Mutating a nanobody against a glyoxalase

The target was a glyoxalase from Alphaproteobacteria: MSIRTVDHINIASQKLRETRDFFVEVLGLTEGERPNFPFEGHWLYAGGRAVVHLQQADGPVAGTDATALNHFAFEISDFEAMVARLEQHGVAYRAVTVPGTAIRQAFLQDPNGVRVELNYRPSR

The starting binder was a nanobody (VHH): QLQLVESGGGLVQAGGSLRLSCTASGSAAQMGWFRQGPGKEREFVAVIRVKTGKTYYVDSVKGRFTISRDNAKNTLYLQMNSLKSEDTAVYYCAASEFPYSDAFYWGKGTRVTVSS

Folding the sequences together gives this model.
């Protein structure tokens, strides 16, 4: 089978620095190498891959509350540590447990209104 | 599949000007120019966002190069002024079918040689 995984998400933003800081400072991604595009942007890494691509938007962009692509998710390794970071940075979130499982999730938004899920799957 | 055909390359003296053209076979959300100099990696030069007309340039060409598009002819232009020897490269027309995509198709290229 040729598809292996989701490679990246691309976010167009008029709030590039704020959005970069959200994913790096709050969620713990790392900024890294990016091709020399003429438009401004950032590539943000997890596990050695550029999983979030940010680029300059030409004007206002809509969030994902009312779009068919409603959210995307990161797998996280430590739910309590992540929630503590969210609270430390004043980021609003909604925590839930998936019914009938031990899976815990936090839902939040980036500065552009893009809905992000943080998904924790405890070890069995 | 979108087809892109470049023209307008040639030999020009430093300080001179050239105008590159590119005809596209279909619609694109973004169009632009790449270049690849001798022994160098391919780099973007300029991009125009078709819907808004906004333009973006790499720093090395700002103020010297102008990207523009004729919507009626579906033709992209690159006006290159004050050419320098480091502008010597094969120039590729590029296009992306989707807004804000960083995946571009490119043409066969047109050679620009800037002599001192």
């Amino acid at each position: 089978m040729s598809i292996r995984t989701v490679d990246h998400i691309n976010i167009a933003s008029q709030k590039l620095r704020e959005t970069r800081d959200f994913f790096v400072e709050v969620l713990g991604l790392t900024e890294g190498e990016r091709p020399n595009f003429p438009f401004e942007g950032h590539w943000l890494y997890a596990g050695g891959r550029a999983v979030v691509h940010l680029q300059q938007a030409d004007g206002p962009v809509a969030g994902t509350d009312a779009t068919a692509l409603n959210h995307f998710a990161f797998e996280i390794s430590d739910f309590e540590a992540m929630v503590a970071r969210l609270e430390q940075h004043g980021v609003a979130y909604r925590a839930v447990t998936v019914p009938g499982t031990a899976i815990r999730q936090a839902f939040l938004q980036d500065p552009n209104g893009v809905r992000v899920e943080l998904n924790y799957r405890p070890s069995r | 599949q979108l087809q892109l055909v470049e023209s307008g390359g040639g030999l020009v003296q430093a300080g001179g000007s050239l105008r590159l053209s590119c005809t596209a076979s279909g619609s694109a959300a973004q169009m632009g120019w790449f270049r690849q100099g001798p022994g160098k990696e391919r780099e973007f030069v300029a991009v125009i966002r078709v819907k808004t007309g906004k333009t973006y340039y790499v720093d090395s060409v700002k103020g010297r190069f102008t990207i523009s598009r004729d919507n009626a002819k579906n033709t992209l232009y690159l006006q290159m002024n004050s050419l320098k020897s480091e502008d010597t490269a094969v120039y590729y027309c590029a296009a992306s079918e989707f807004p804000y995509s960083d995946a571009f198709y490119w043409g066969k290229g047109t050679r620009v040689t800037v002599s001192s």

The site combined the target's loops at Asn36 to Phe39 and Ala57 to Gly59 with strands carrying Asn10, Ala12, Trp43, His53, Gln55 and Gln56. Numbering runs sequentially along each chain, without an antibody scheme. Every structure and every effect on binding was computed rather than measured. Each variant was built on the best design so far, called the template.

1. We begin with Q30Y, which replaced a binder glutamine that only grazed the target's Phe39 and Gln55. The variant greatly underperformed the template in silico. It had no reliable pose, so we can only suspect that the larger ring lacked room.

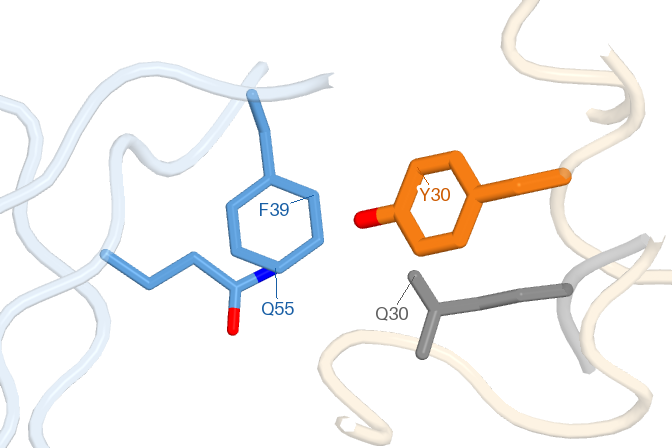
Q30Y is shown near target Phe39 and Gln55, with the old side chain gray, the new one orange and target residues blue. Here and below, any dashes link polar atoms that lie close in one sampled model; the text goes by what most predictions agree on, which may be fewer bonds.

2. Next came K54N with Y56Q. Lys54 had hydrogen-bonded to the backbone of target Asp58, while Tyr56 bonded to Asp58 and rested on target Pro38 and Phe39. The pair underperformed by a wide margin, with no dependable pose. The shorter amides may have failed to reach these partners, though neither mutation could be singled out.

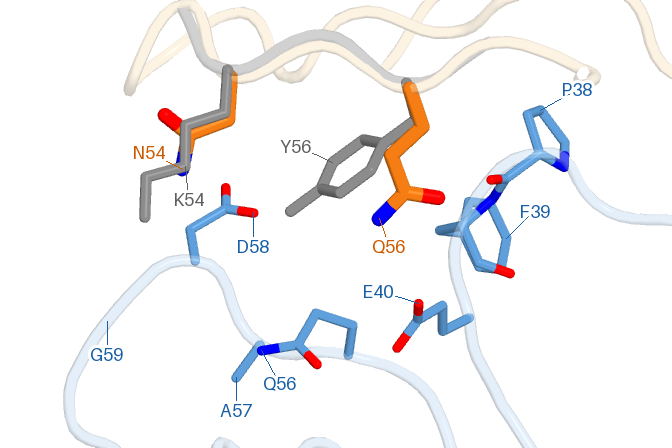
K54N and Y56Q are overlaid on the template's pose near target Pro38, Phe39 and Asp58.

3. R49N was paired with D102Q. Arg49 had formed a salt bridge with target Asp58 and hydrogen bonds to Gln55 and the Gln56 backbone; Asp102 lay against target Phe37. This variant severely underperformed and could not be placed with confidence. Losing arginine's reach and charge was one plausible cause.

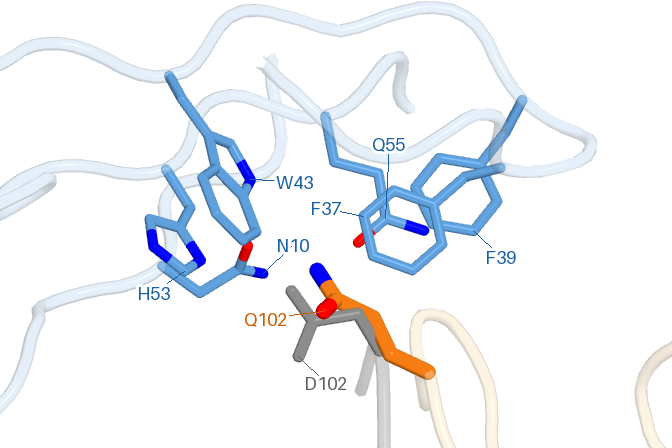
D102Q is shown with target Phe37, Trp43 and His53.

4. D102E lengthened the binder's acidic side chain beside target Phe37 by one methylene. In silico, it far outperformed the template and took its place. Glu102 kept the Phe37 contact and now also touched and hydrogen-bonded to target Trp43 and His53. The extra length probably brought its carboxylate within reach of their ring NH groups.

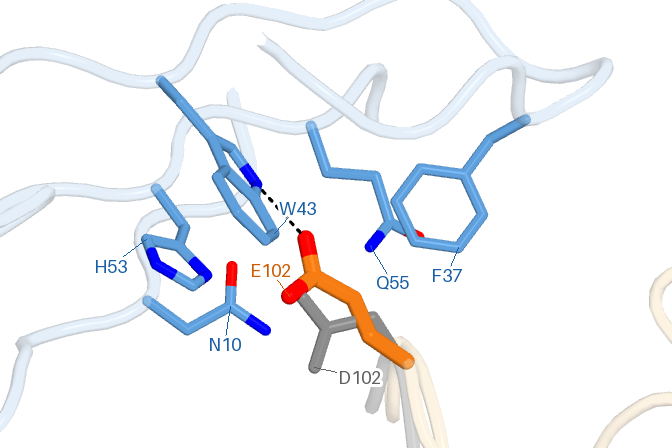
D102E is shown among target Phe37, Trp43 and His53.

5. K51A and A103S changed binder residues that had no lasting contact with the target. Together they outperformed the template, and both were carried forward alongside Glu102. Neither new residue made a steady contact either, so the contacts did not explain the gain, and the credit could not be divided.

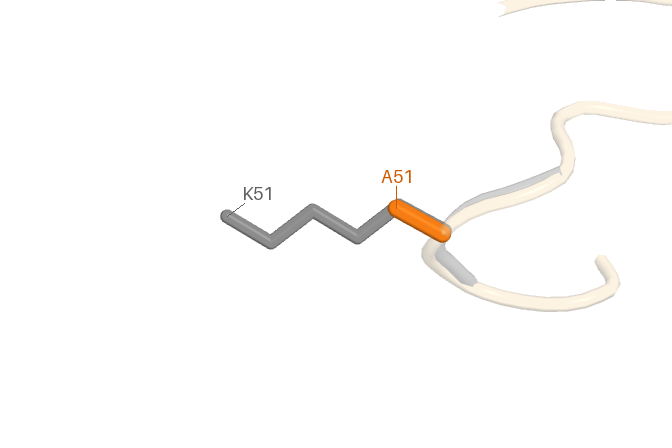
K51A is shown with no target residue near enough to draw.

6. K54R came with E102D. In this template Lys54 leaned on target Asp58, and Glu102 engaged target Phe37, Trp43 and His53. The variant underperformed heavily. Arg54 still touched Asp58, but Asp102 reached only Phe37 and Phe39. Elsewhere, binder Tyr56 lost target Gln56, and binder Phe104 lost Phe39. The missing bonds to Trp43 and His53 likely mattered, although K54R may have contributed.

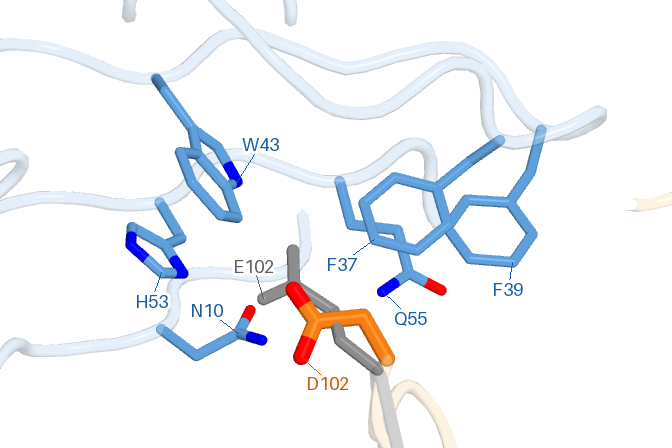
E102D is shown with target Phe37, Phe39, Trp43 and His53.

7. Y100F removed a hydroxyl. Binder Tyr100 had sat against target Ala12, Gln55 and Ala57, bonding through its backbone to Asn10 and Gln55 and through its hydroxyl to the Asp58 backbone. The mutation underperformed in silico. Phe100 kept everything except the bond to Asp58, suggesting that this bond added to predicted affinity.

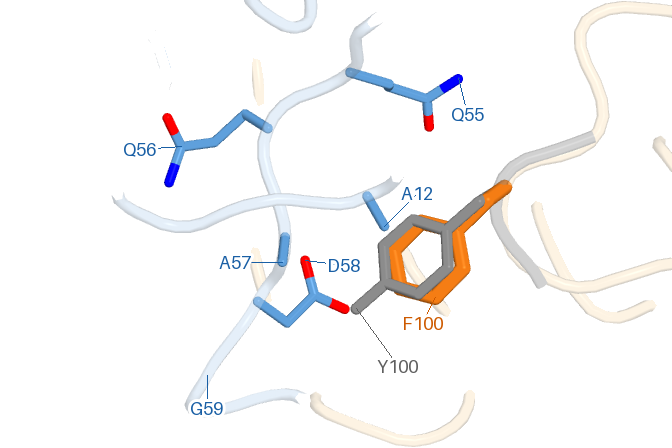
Y100F is shown beside target Ala12, Gln55, Ala57 and Asp58.

8. R49H and Y100D altered binder residues that both hydrogen-bonded to target Gln55 and Asp58; by now Arg49 also touched target Phe39. The template far outperformed this variant, for which no convincing pose emerged. Histidine is shorter than arginine and mostly neutral, and the new aspartate may have been repelled by Asp58.

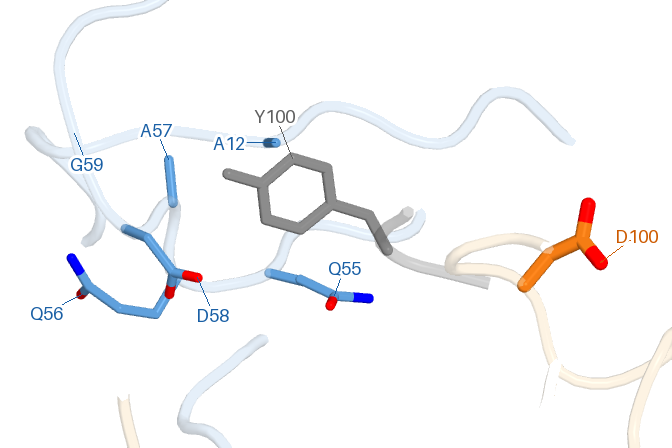
Y100D is overlaid on the template's pose near target Ala12, Gln55 and Asp58.

9. R49N and Y56F replaced the arginine salt-bridged to target Asp58 and the tyrosine hydrogen-bonded to it. The combination greatly underperformed, and its placement was uncertain. Phenylalanine offers a ring but no hydroxyl, so the two mutations may have left that carboxylate short of partners.

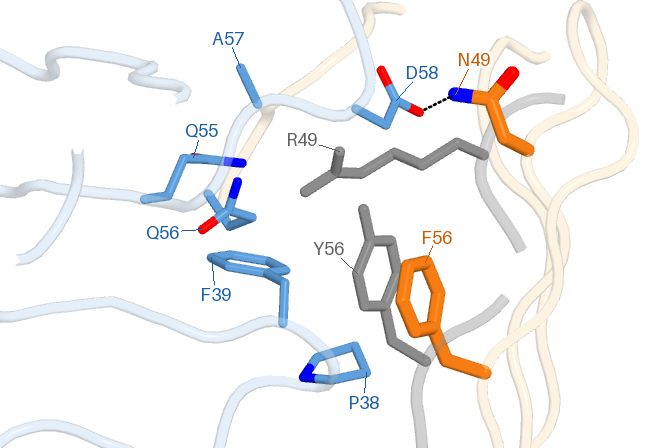
R49N and Y56F are shown with target Pro38, Phe39, Gln55 and Asp58.

10. At the same binder positions, both touching target Phe39 and Asp58, came R49I and Y56W. These underperformed by a large margin in silico and yielded no trustworthy pose. Isoleucine cannot form a salt bridge, and tryptophan may have been too bulky between the target's loops.

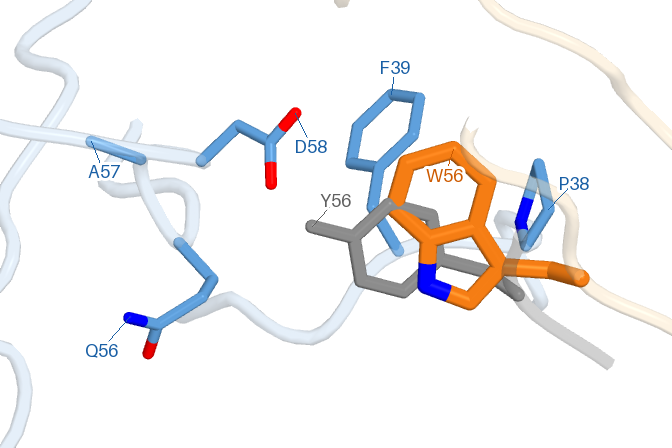
Y56W is shown near target Pro38, Phe39 and Asp58.

11. Y56V was combined with S101P. Tyr56 had touched target Pro38, Phe39 and Gln56 and bonded to Asp58, whereas Ser101 merely brushed Phe39. The variant underperformed sharply. Val56 retained only Pro38 and Phe39, and Pro101 grazed target Gln55. Binder Gln30 settled against Phe39, but binder Val58 left Pro38, and Tyr100 lost its bonds to target Asn10 and Asp58. Besides the missing tyrosine, proline's rigidity may have distorted the binder's loop.

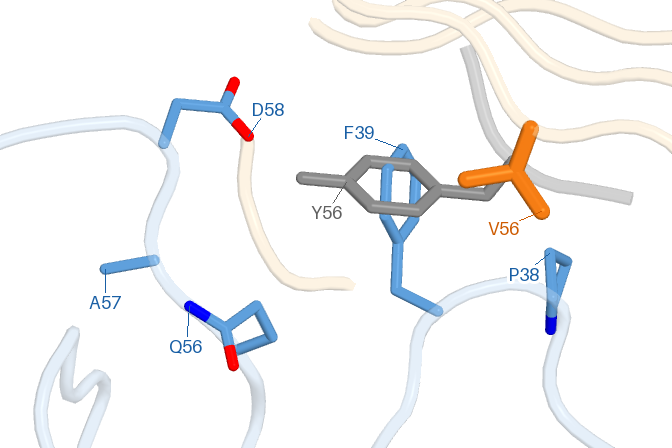
Y56V is shown with target Pro38, Phe39, Gln56 and Asp58.

12. E102I put a branched hydrocarbon where glutamate had bonded to target Trp43 and His53. In silico it greatly underperformed, leaving no credible pose. Isoleucine's side chain cannot accept hydrogen bonds, so this aromatic patch seemed to need a polar partner.

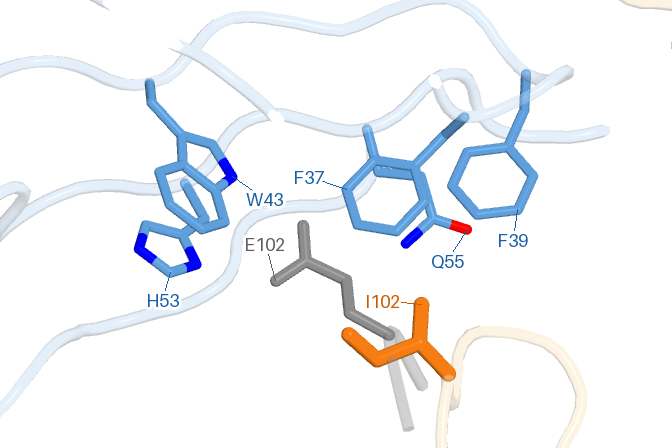
E102I is shown among target Phe37, Trp43 and His53.

13. Y100V and E102L exchanged the ring lying on target Ala12, Gln55 and Ala57 and the carboxylate bonded to target Trp43 and His53. The template outperformed them by far. Without a reliable pose, we can only infer that lost ring packing, lost hydrogen bonds or both were responsible.

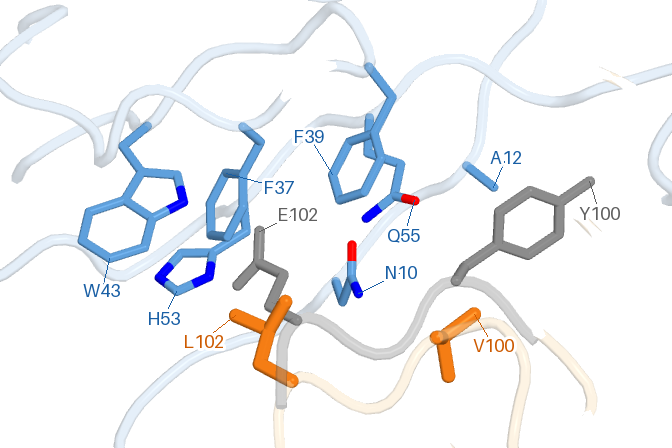
Y100V and E102L are overlaid on the template's pose near target Ala12, Trp43, His53 and Gln55.

14. Y100W enlarged the binder ring that rested on target Ala12, Gln55 and Ala57. It underperformed severely, and the complex could not be modelled confidently. Since phenylalanine had kept the packing here, the indole was probably too large or awkwardly shaped, besides lacking the hydroxyl.

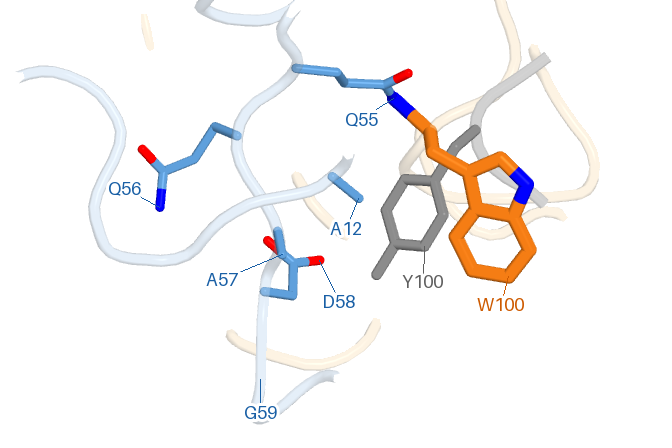
Y100W is shown beside target Ala12, Gln55, Ala57 and Asp58.

15. V47L added a carbon to a binder side chain nestled against target Pro38 and Phe39. The variant greatly underperformed in silico. Leu47 kept both partners, but binder Phe44, Tyr56 and Val58 lost target Phe37, Gln56 and Pro38, respectively. The longer side chain may have propped the surfaces apart.

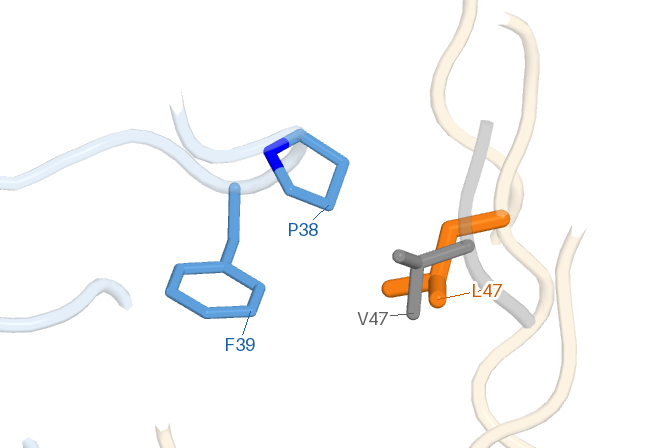
V47L is shown against target Pro38 and Phe39.

16. R49Q and Y100L replaced the arginine and tyrosine that both bonded to target Gln55 and Asp58. This pair underperformed by a wide margin and gave no dependable pose. Glutamine lacks the charge and leucine the ring and hydroxyl; either loss could have contributed.

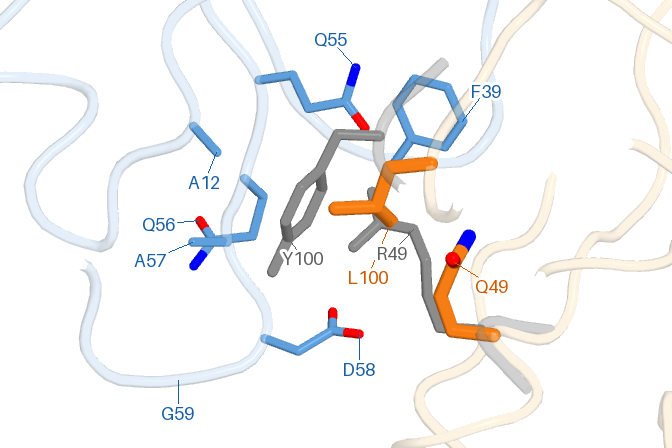
R49Q and Y100L are overlaid on the template's pose near target Ala12, Phe39, Gln55 and Asp58.

The best design was variant 5, carrying K51A, D102E and A103S: QLQLVESGGGLVQAGGSLRLSCTASGSAAQMGWFRQGPGKEREFVAVIRVATGKTYYVDSVKGRFTISRDNAKNTLYLQMNSLKSEDTAVYYCAASEFPYSESFYWGKGTRVTVSS

It far outperformed the starting nanobody in silico, and its interface was predicted with moderate confidence.

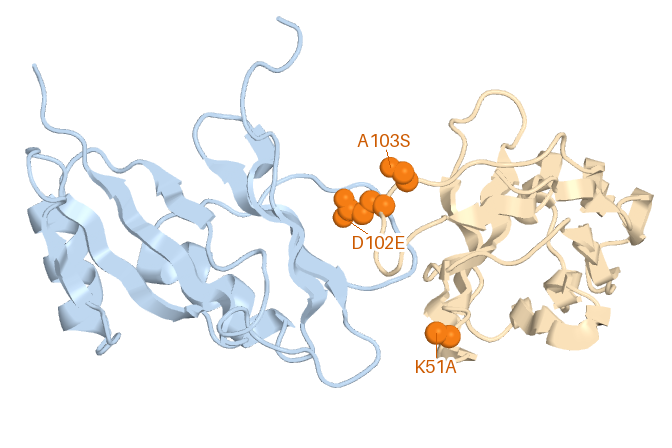
The final complex is shown with the target pale blue, the binder pale orange and the mutated side chains as orange spheres.

So what did this target want? The predictions favored glutamate at binder position 102, long enough to hydrogen-bond to target Trp43 and His53, and tyrosine at 100, with its ring on target Ala12, Gln55 and Ala57 and its hydroxyl at the Asp58 backbone. Around Asp58 they favored positive charge and hydrogen-bond donors, supplied by binder Arg49, Thr52, Lys54 and Tyr56, although none of these was mutated alone. Against the target's Phe37 to Phe39 they favored a snug nonpolar surface, formed by binder Phe44, Val47, Tyr56, Val58 and Phe104. Ala51 and Ser103 helped as a pair, for unclear reasons. The predictions argued against extra bulk at binder positions 30, 47 and 100, shorter or purely hydrophobic side chains at 102, and combinations that stripped target Asp58 of its partners.